The target is a NIPSNAP family protein: MAIFEAESWFPIQGKEAEHDAAMQNFLKWVGAHRHLFKEWKSLRYYVKEIAGPNSGRHFIVWEYEDLASFEAYKKRRRDYPGPYAEYKKNDPYHLGVMDHRNMEVEIWYEIDRPLWLE

The starting nanobody, numbered sequentially along its chain: QLQLQESGPGLVKPSETLSLTCTVSGGSVSSGGMDWGWIRQPPGKGLEWIGDIFLLRITVYNPSLENRVTISVDTSKNQFSLKLSSVTAADTAVYYCARGVGSFGDPWDFDVRGQGTLVTVSS

The predicted pose of the binder on its target:
């Protein structure tokens, strides 16, 4: 059963351009190094346009095949400084552009039922 | 604002269990896929990751400590805890509780941590 990790944050006020450049570089770097992120079946990046106090909040939804894949990625990331040492330089989390205090993470399960309209 | 505060005894006798609690305020330990963890810094040495817990139940421990460490969460008190059994003088360190984030970051760069508490293991 597919697992979706939704992680959201506000950019640091006054650093929106730097934040956006960091996100572009991150996606490019991940695309060039997919073997380090093999559990990431997909990654979709959004901004909440109209969401009350959350308007302008950025978020990514990562897709994992199942909970075991999610756990495997999290455990392999603990194998630092292994193959992920260079990733740290390209991870927006470490570049002073994200407000870490307002970051939130959710785990979603996909309901696979004949309920959607196509 | 999210804040973390360590509490527990500053002095522990050899062979006993070191027990620390982290109280979270300005946020919730129940916040989704957040990692809640413990790190320590022995005198004159670098930071050492002890372990963390995510999804409120999945623990990952430093292999060098995993026989002796337990991390747990008490959602009713908005706290998470560290127990380290059979301590020796080598376990003397400043202990920090910390919050990590989802798929960003690395396991050693917790972005929010407490001020730290010195625990001395001594007869």
């Amino acid at each position: 059963m597919a697992i979706f990790e939704a992680e959201s944050w506000f950019p640091i006020q006054g650093k929106e351009a730097e934040h956006d450049a960091a996100m572009q570089n991150f996606l490019k770097w991940v695309g060039a190094h997919r073997h380090l992120f093999k559990e990431w079946k997909s990654l979709r990046y959004y901004v909440k346009e109209i969401a009350g106090p959350n308007s302008g909040r950025h978020f990514i939804v990562w897709e994992y095949e199942d909970l075991a894949s999610f756990e495997a990625y999290k455990k392999r990331r603990r194998d630092y400084p292994g193959p992920y040492a260079e990733y740290k330089k390209n991870d927006p989390y470490h570049l002073g552009v994200m407000d870490h205090r307002n970051m939130e993470v959710e785990i979603w399960y996909e309901i696979d039922r004949p309920l959607w309209l196509e | 604002q999210l804040q973390l505060q360590e509490s527990g005894p500053g002095l522990v006798k050899p062979s006993e269990t070191l027990s620390l609690t982290c109280t979270v305020s300005g946020g919730s330990v129940s916040s989704g896929g957040m990692d809640w963890g413990w790190i320590r810094q022995p005198p004159g040495k670098g930071l050492e990751w002890i372990g963390d817990i995510f999804l409120l139940r999945i623990t990952v421990y430093n292999p060098s400590l995993e026989n002796r460490v337990t991390i747990s969460v008490d959602t009713s008190k908005n706290q998470f805890s560290l127990k380290l059994s059979s301590v020796t003088a080598a376990d003397t360190a400043v202990y920090y509780c910390a919050r990590g984030v989802g798929s960003f970051g690395d396991p050693w760069d917790f972005d929010v941590r407490g001020q730290g508490t010195l625990v001395t293991v001594s007869s």

All structures and binding changes described here were predicted by computation, not measured in the lab.

The first design swapped Val60Asp in the binder's CDR2, and the predicted effect on binding was unfavorable. Val60 had rested against the target's Lys75 and Arg78, and the variant could not be placed reliably. An acid might seem to suit those basic neighbors, but charge alone was apparently not enough in this sequence. The starting nanobody remained the baseline.

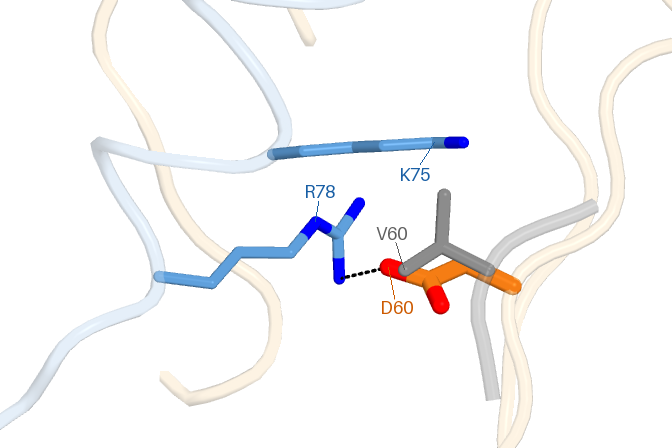
Val60Asp beside the target's Lys75 and Arg78, with the old side chain in gray, the new one in orange and target residues in blue. Here and below, any dashes link polar atoms that lie close in one sampled model; the description keeps to bonds found in a majority of the models.

With Gly102Arg in CDR3, predicted engagement with the target faded. The glycine backbone had hydrogen-bonded to the target's Lys74, and no dependable pose emerged after the swap. A long, positive side chain may have been hard to fit beside that lysine.

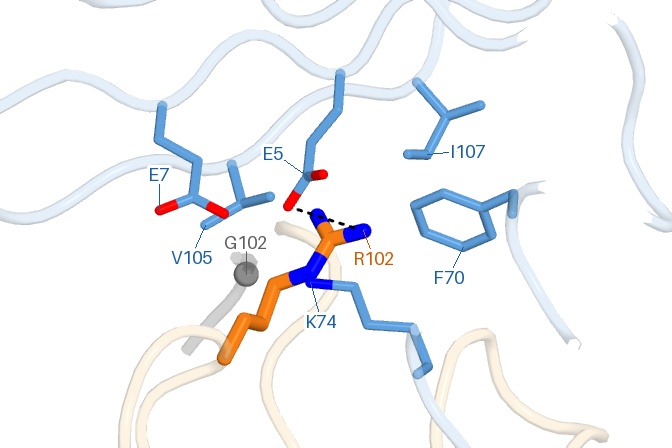
Gly102Arg with the target's Glu5, Glu7, Phe70 and Lys74.

When Arg99Ser, Ser103Val and Val112Asp were introduced together in CDR3, the modelled complex was about as tight as before. Arg99 had bonded to the backbone of the target's His100, and Ser103 to its Glu5, Glu7 and Tyr64. None of the new residues held a steady contact. The pose shifted, and the binder's Asp35 lost its salt bridge to the target's Lys74. The contacts did not explain why these losses cost so little, and the swaps were not kept.

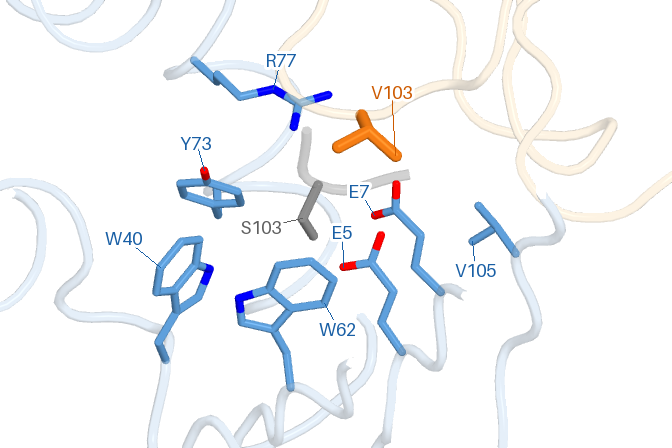
Ser103Val among the target's Glu5, Glu7, Trp40 and Trp62.

Combining Gly33Glu, Arg57Met and Phe104Leu, one in each CDR, had an unfavorable effect on predicted binding. Gly33 had paired backbone to backbone with the target's Val105, Arg57 had grazed its Leu67, and Phe104 had nestled among its Trp9, Phe26, Ile60 and Trp62. The variant's placement was uncertain, and no single swap could be blamed.

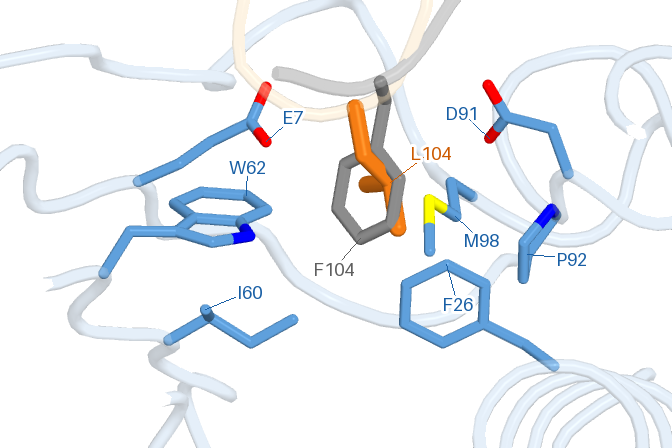
Phe104Leu with the target's Phe26, Ile60, Trp62, Pro92 and Met98.

The Asp111Pro variant, altered in CDR3, was predicted to engage the target more strongly. Proline gave up a hydrogen bond to the target's Tyr93 but still lay against that ring and His100. Elsewhere, the binder's Arg99 gained a hydrogen bond to the backbone of the target's Met103, and its Asp106 met the target's His94. Proline restricts the backbone and may have steadied a useful loop shape. This design became the baseline.

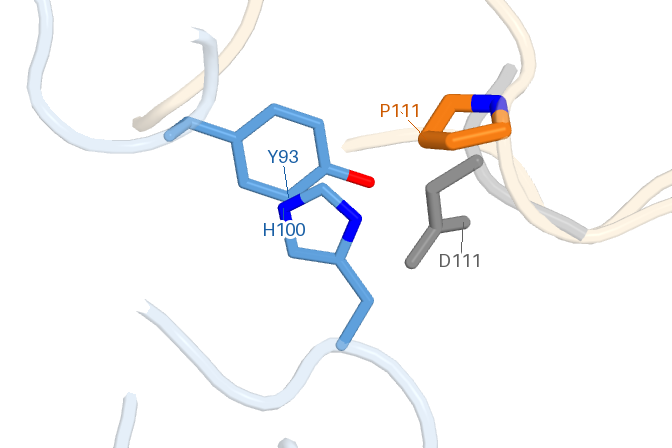
Asp111Pro beside the target's Tyr93 and His100.

When Trp108Asp was added in CDR3, the modelled complex was tighter. Tryptophan had leaned on the target's Arg78, whereas aspartate only brushed its Lys88 and His94. The backbones of the binder's Val101 and Gly102 gained hydrogen bonds to the target's Tyr93 and Arg77, respectively, while the target's Lys74 lost its bonds to the binder's Asp35 and Val101. Removing the bulky ring may have let the loop settle differently on this basic surface. The swap was carried forward.

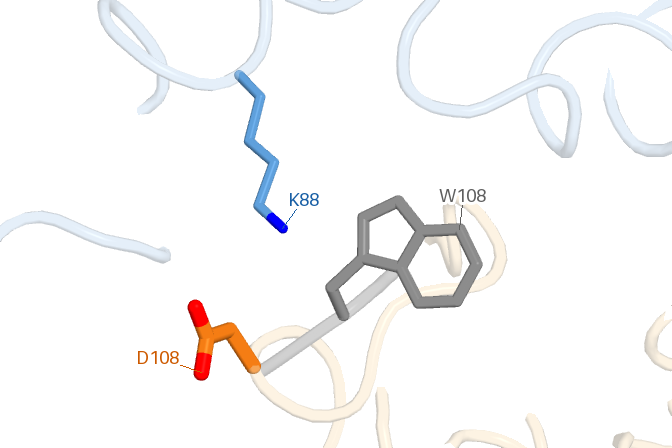
Trp108Asp near the target's Lys88, with the old binder laid onto the new pose.

For Val101Gly in CDR3, the computed effect on binding was unfavorable. The backbone hydrogen bond to the target's Tyr93 survived, but packing against its Glu7, Tyr93, Met103 and Val105 disappeared. The valine side chain probably mattered because it covered this largely nonpolar patch.

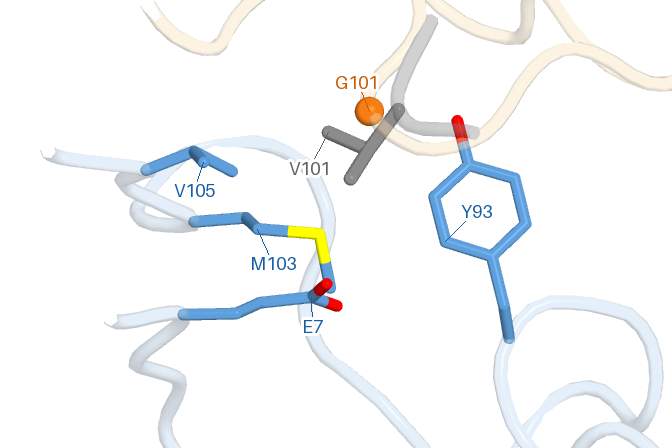
Val101Gly with the target's Glu7, Tyr93, Met103 and Val105.

With Leu55Lys in CDR2, the binder's predicted hold on the target weakened. Leucine had sat against the target's Phe70 and Glu71, while lysine lay against Leu67 instead. The binder's Phe54 and Asp109 also lost their packing on the target's Arg78 and His94. Lysine made no salt bridge with Glu71 and was probably a poorer partner for the aromatic Phe70.

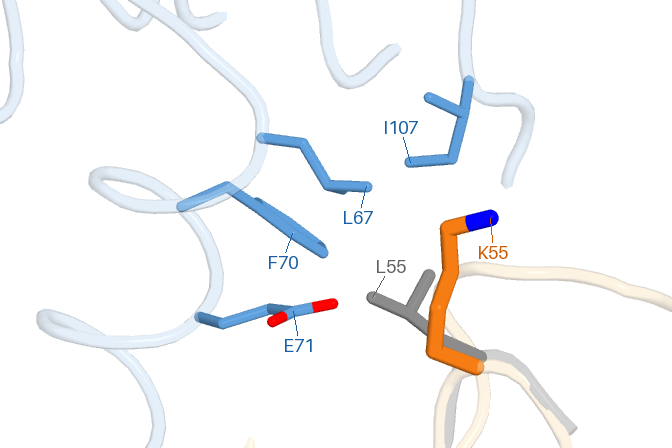
Leu55Lys with the target's Leu67, Phe70, Glu71 and Ile107.

When Arg99Glu, Asp106Glu and Asp108Ser were introduced in CDR3, the complex was predicted to be far weaker. In the baseline, Arg99 bonded to the backbone of the target's His100, Asp106 formed a salt bridge with its Lys88, and Asp108 lay near that lysine. The variant gave no trustworthy pose. Charge reversal at position 99 was a plausible cause, but this design did not isolate it.

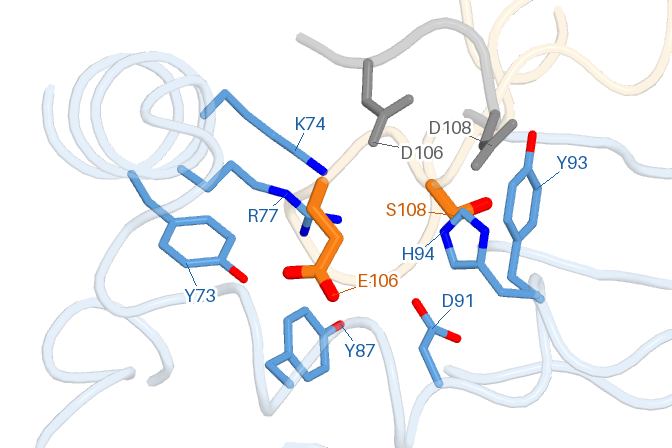
Asp106Glu and Asp108Ser, laid onto the earlier design's pose, with the target's Lys74, Arg77, Tyr87, Tyr93 and His94.

Gly105Arg in CDR3 had essentially no effect on predicted binding. Glycine had made only glancing contact with the target's Arg78, and arginine formed a salt bridge with its Asp79. Surface ion pairs compete with water, which may be why this one added little. The baseline was unchanged.

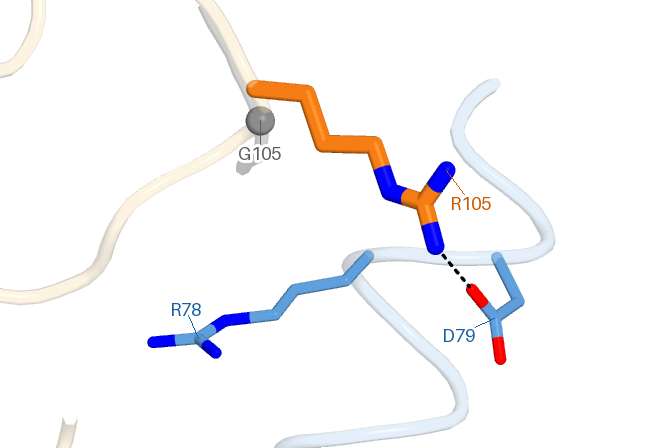
Gly105Arg beside the target's Arg78 and Asp79.

In the design combining Val60Asp, Gly105Arg and Asp106Phe, predicted engagement intensified. Asp60 kept valine's packing against the target's Arg78 and added a salt bridge to it. Arg105 merely skimmed that arginine, as Phe106 did the target's Lys88, whose salt bridge passed from the binder's Asp106 to Asp108. The binder's Phe54 also left the target's Arg78 and picked up Phe70.

All three swaps joined the baseline, though none could be credited alone. Val60Asp had been unfavorable in the starting nanobody, which suggested that its effect depended on the accompanying CDR3 sequence.

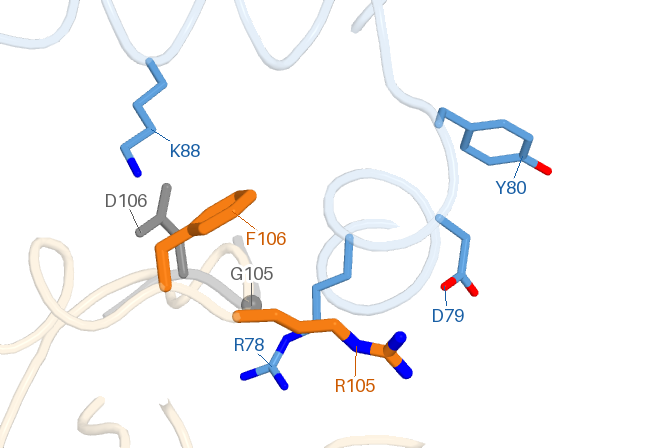
Asp106Phe and Gly105Arg with the target's Arg78, Asp79, Tyr80 and Lys88.

When Arg99Lys was introduced, the modelled complex was far weaker. Lysine kept the positive charge and, like arginine, hydrogen-bonded to the backbone of the target's His100 and Met103, so the contacts did not account for the drop. Arginine's broad, flat guanidinium group may have met those backbone atoms with better geometry.

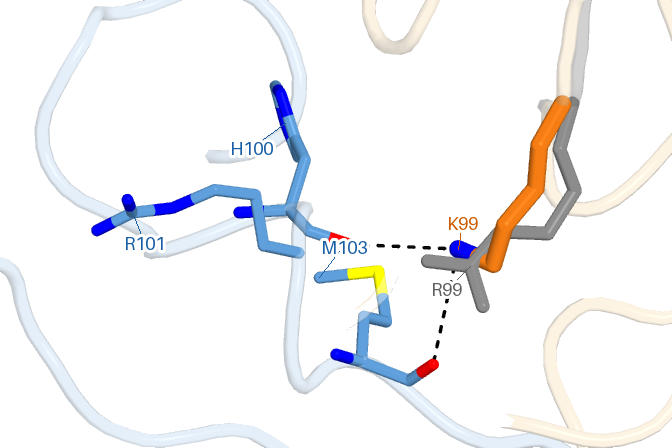
Arg99Lys beside the target's His100, Arg101 and Met103.

The expected effect of Val101Phe on binding was unfavorable. Phenylalanine retained valine's contacts with the target's Tyr93, Met103 and Val105, and also reached its Glu5 and Glu7. The ring may have crowded the site or screened those acids from water. Together with the glycine design, this pointed to a preference for a medium-sized side chain.

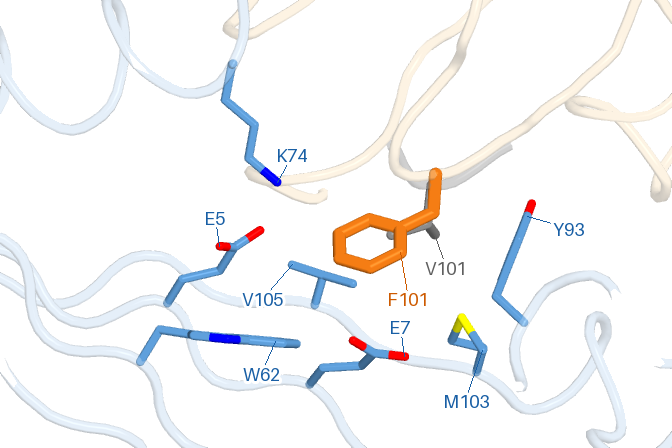
Val101Phe among the target's Glu5, Glu7, Tyr93, Met103 and Val105.

With Arg99Leu, Val101Ile and Gly102Met, predicted engagement fell sharply. Leu99 could not make arginine's hydrogen bonds to the target backbone. Ile101 preserved valine's contacts, while Met102 traded a backbone bond to the target's Arg77 for packing against Arg77, Tyr87, Asp91 and Tyr93. The binder's Asp60 also stopped packing against the target's Arg78. The lost hydrogen bonds may have outweighed the added packing, but each swap's share was unknown.

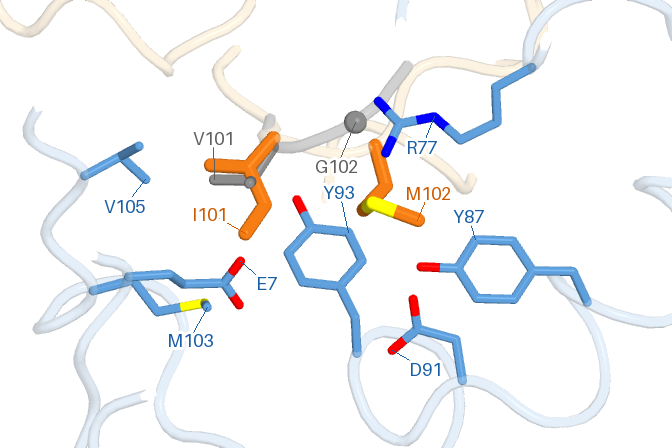
Val101Ile and Gly102Met with the target's Arg77, Tyr87, Asp91, Tyr93 and Met103.

When Leu55Lys was introduced into the current baseline, the complex was predicted to be far weaker. Lysine stayed against the target's Phe70 this time but lost leucine's contact with Glu71. That small change did not explain the size of the drop, although placing a charge against a nonpolar ring could have been costly.

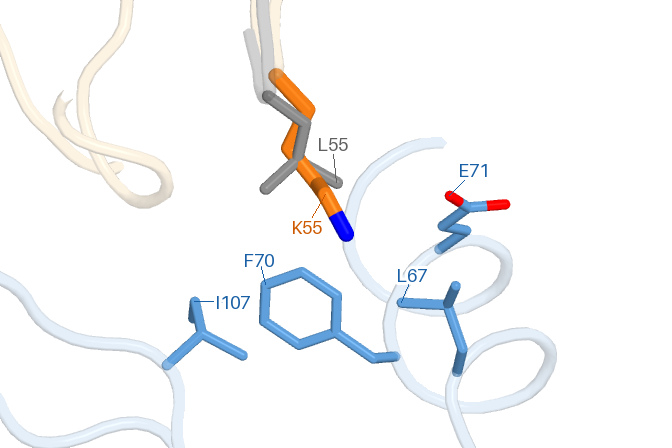
Leu55Lys near the target's Leu67, Phe70, Glu71 and Ile107.

For Ser103Gly in CDR3, the predicted effect on binding was unfavorable. Serine had only lightly contacted the target's Arg77 and Arg78, and glycine gained a backbone hydrogen bond to Arg78. The contacts offered no reason for the loss, though glycine may have made the loop too flexible.

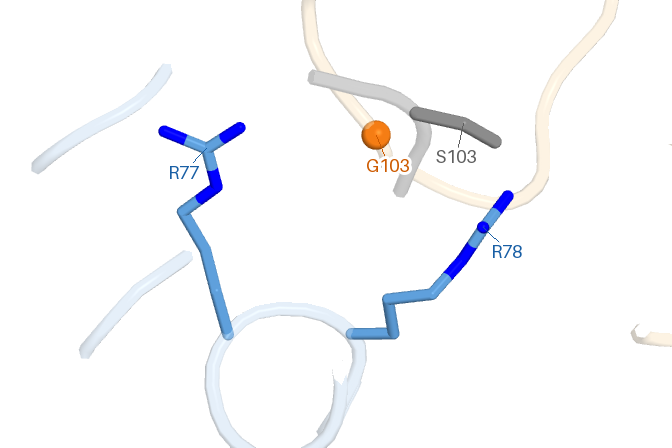
Ser103Gly beside the target's Arg77 and Arg78.

The best design overall carried Val60Asp, Gly105Arg, Asp106Phe, Trp108Asp and Asp111Pro. It ranked far above the start in predicted binding, and its interface was modelled with confidence.

Its sequence: QLQLQESGPGLVKPSETLSLTCTVSGGSVSSGGMDWGWIRQPPGKGLEWIGDIFLLRITDYNPSLENRVTISVDTSKNQFSLKLSSVTAADTAVYYCARGVGSFRFPDDFPVRGQGTLVTVSS

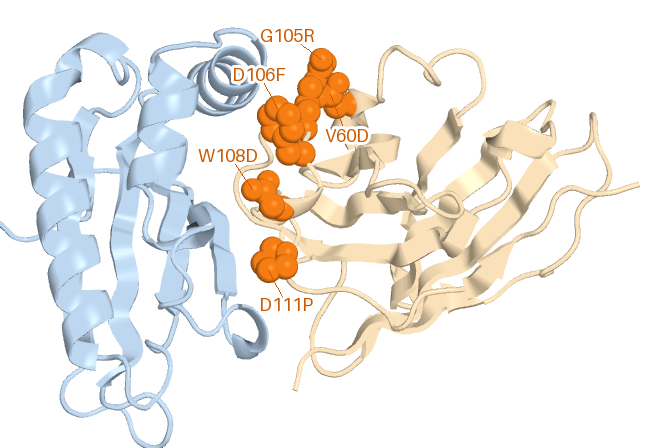
The whole final complex, with the target in pale blue, the binder in pale orange and the side chains that differ from the start as orange spheres.

The predictions favored a binder that met the target's basic helical residues with acids. In the best design, the binder's Asp35, Asp52 and Asp60 paired with the target's Arg78, and its Asp108 and Asp109 with the target's Lys88. Nonpolar side chains supplied much of the packing: Phe54 and Leu55 on the target's Phe70, a medium-sized Val101 on its Tyr93, Met103 and Val105, and Phe104 on its Tyr84 and Tyr87. In CDR3, the predictions also favored arginine at 99 for bonding to the target backbone, glycine at 102, aspartate over tryptophan at 108, and proline at 111 against the target's Tyr93 and His100.

They disfavored lysine at binder position 55, glycine or phenylalanine at 101, arginine at 102 and glycine at 103. Replacing Arg99 was tolerated only in an early combination with a shifted pose, and later even lysine was very costly. Asp60 was favored only in company with the CDR3 swaps, so a nearby opposite charge did not by itself ensure better predicted binding.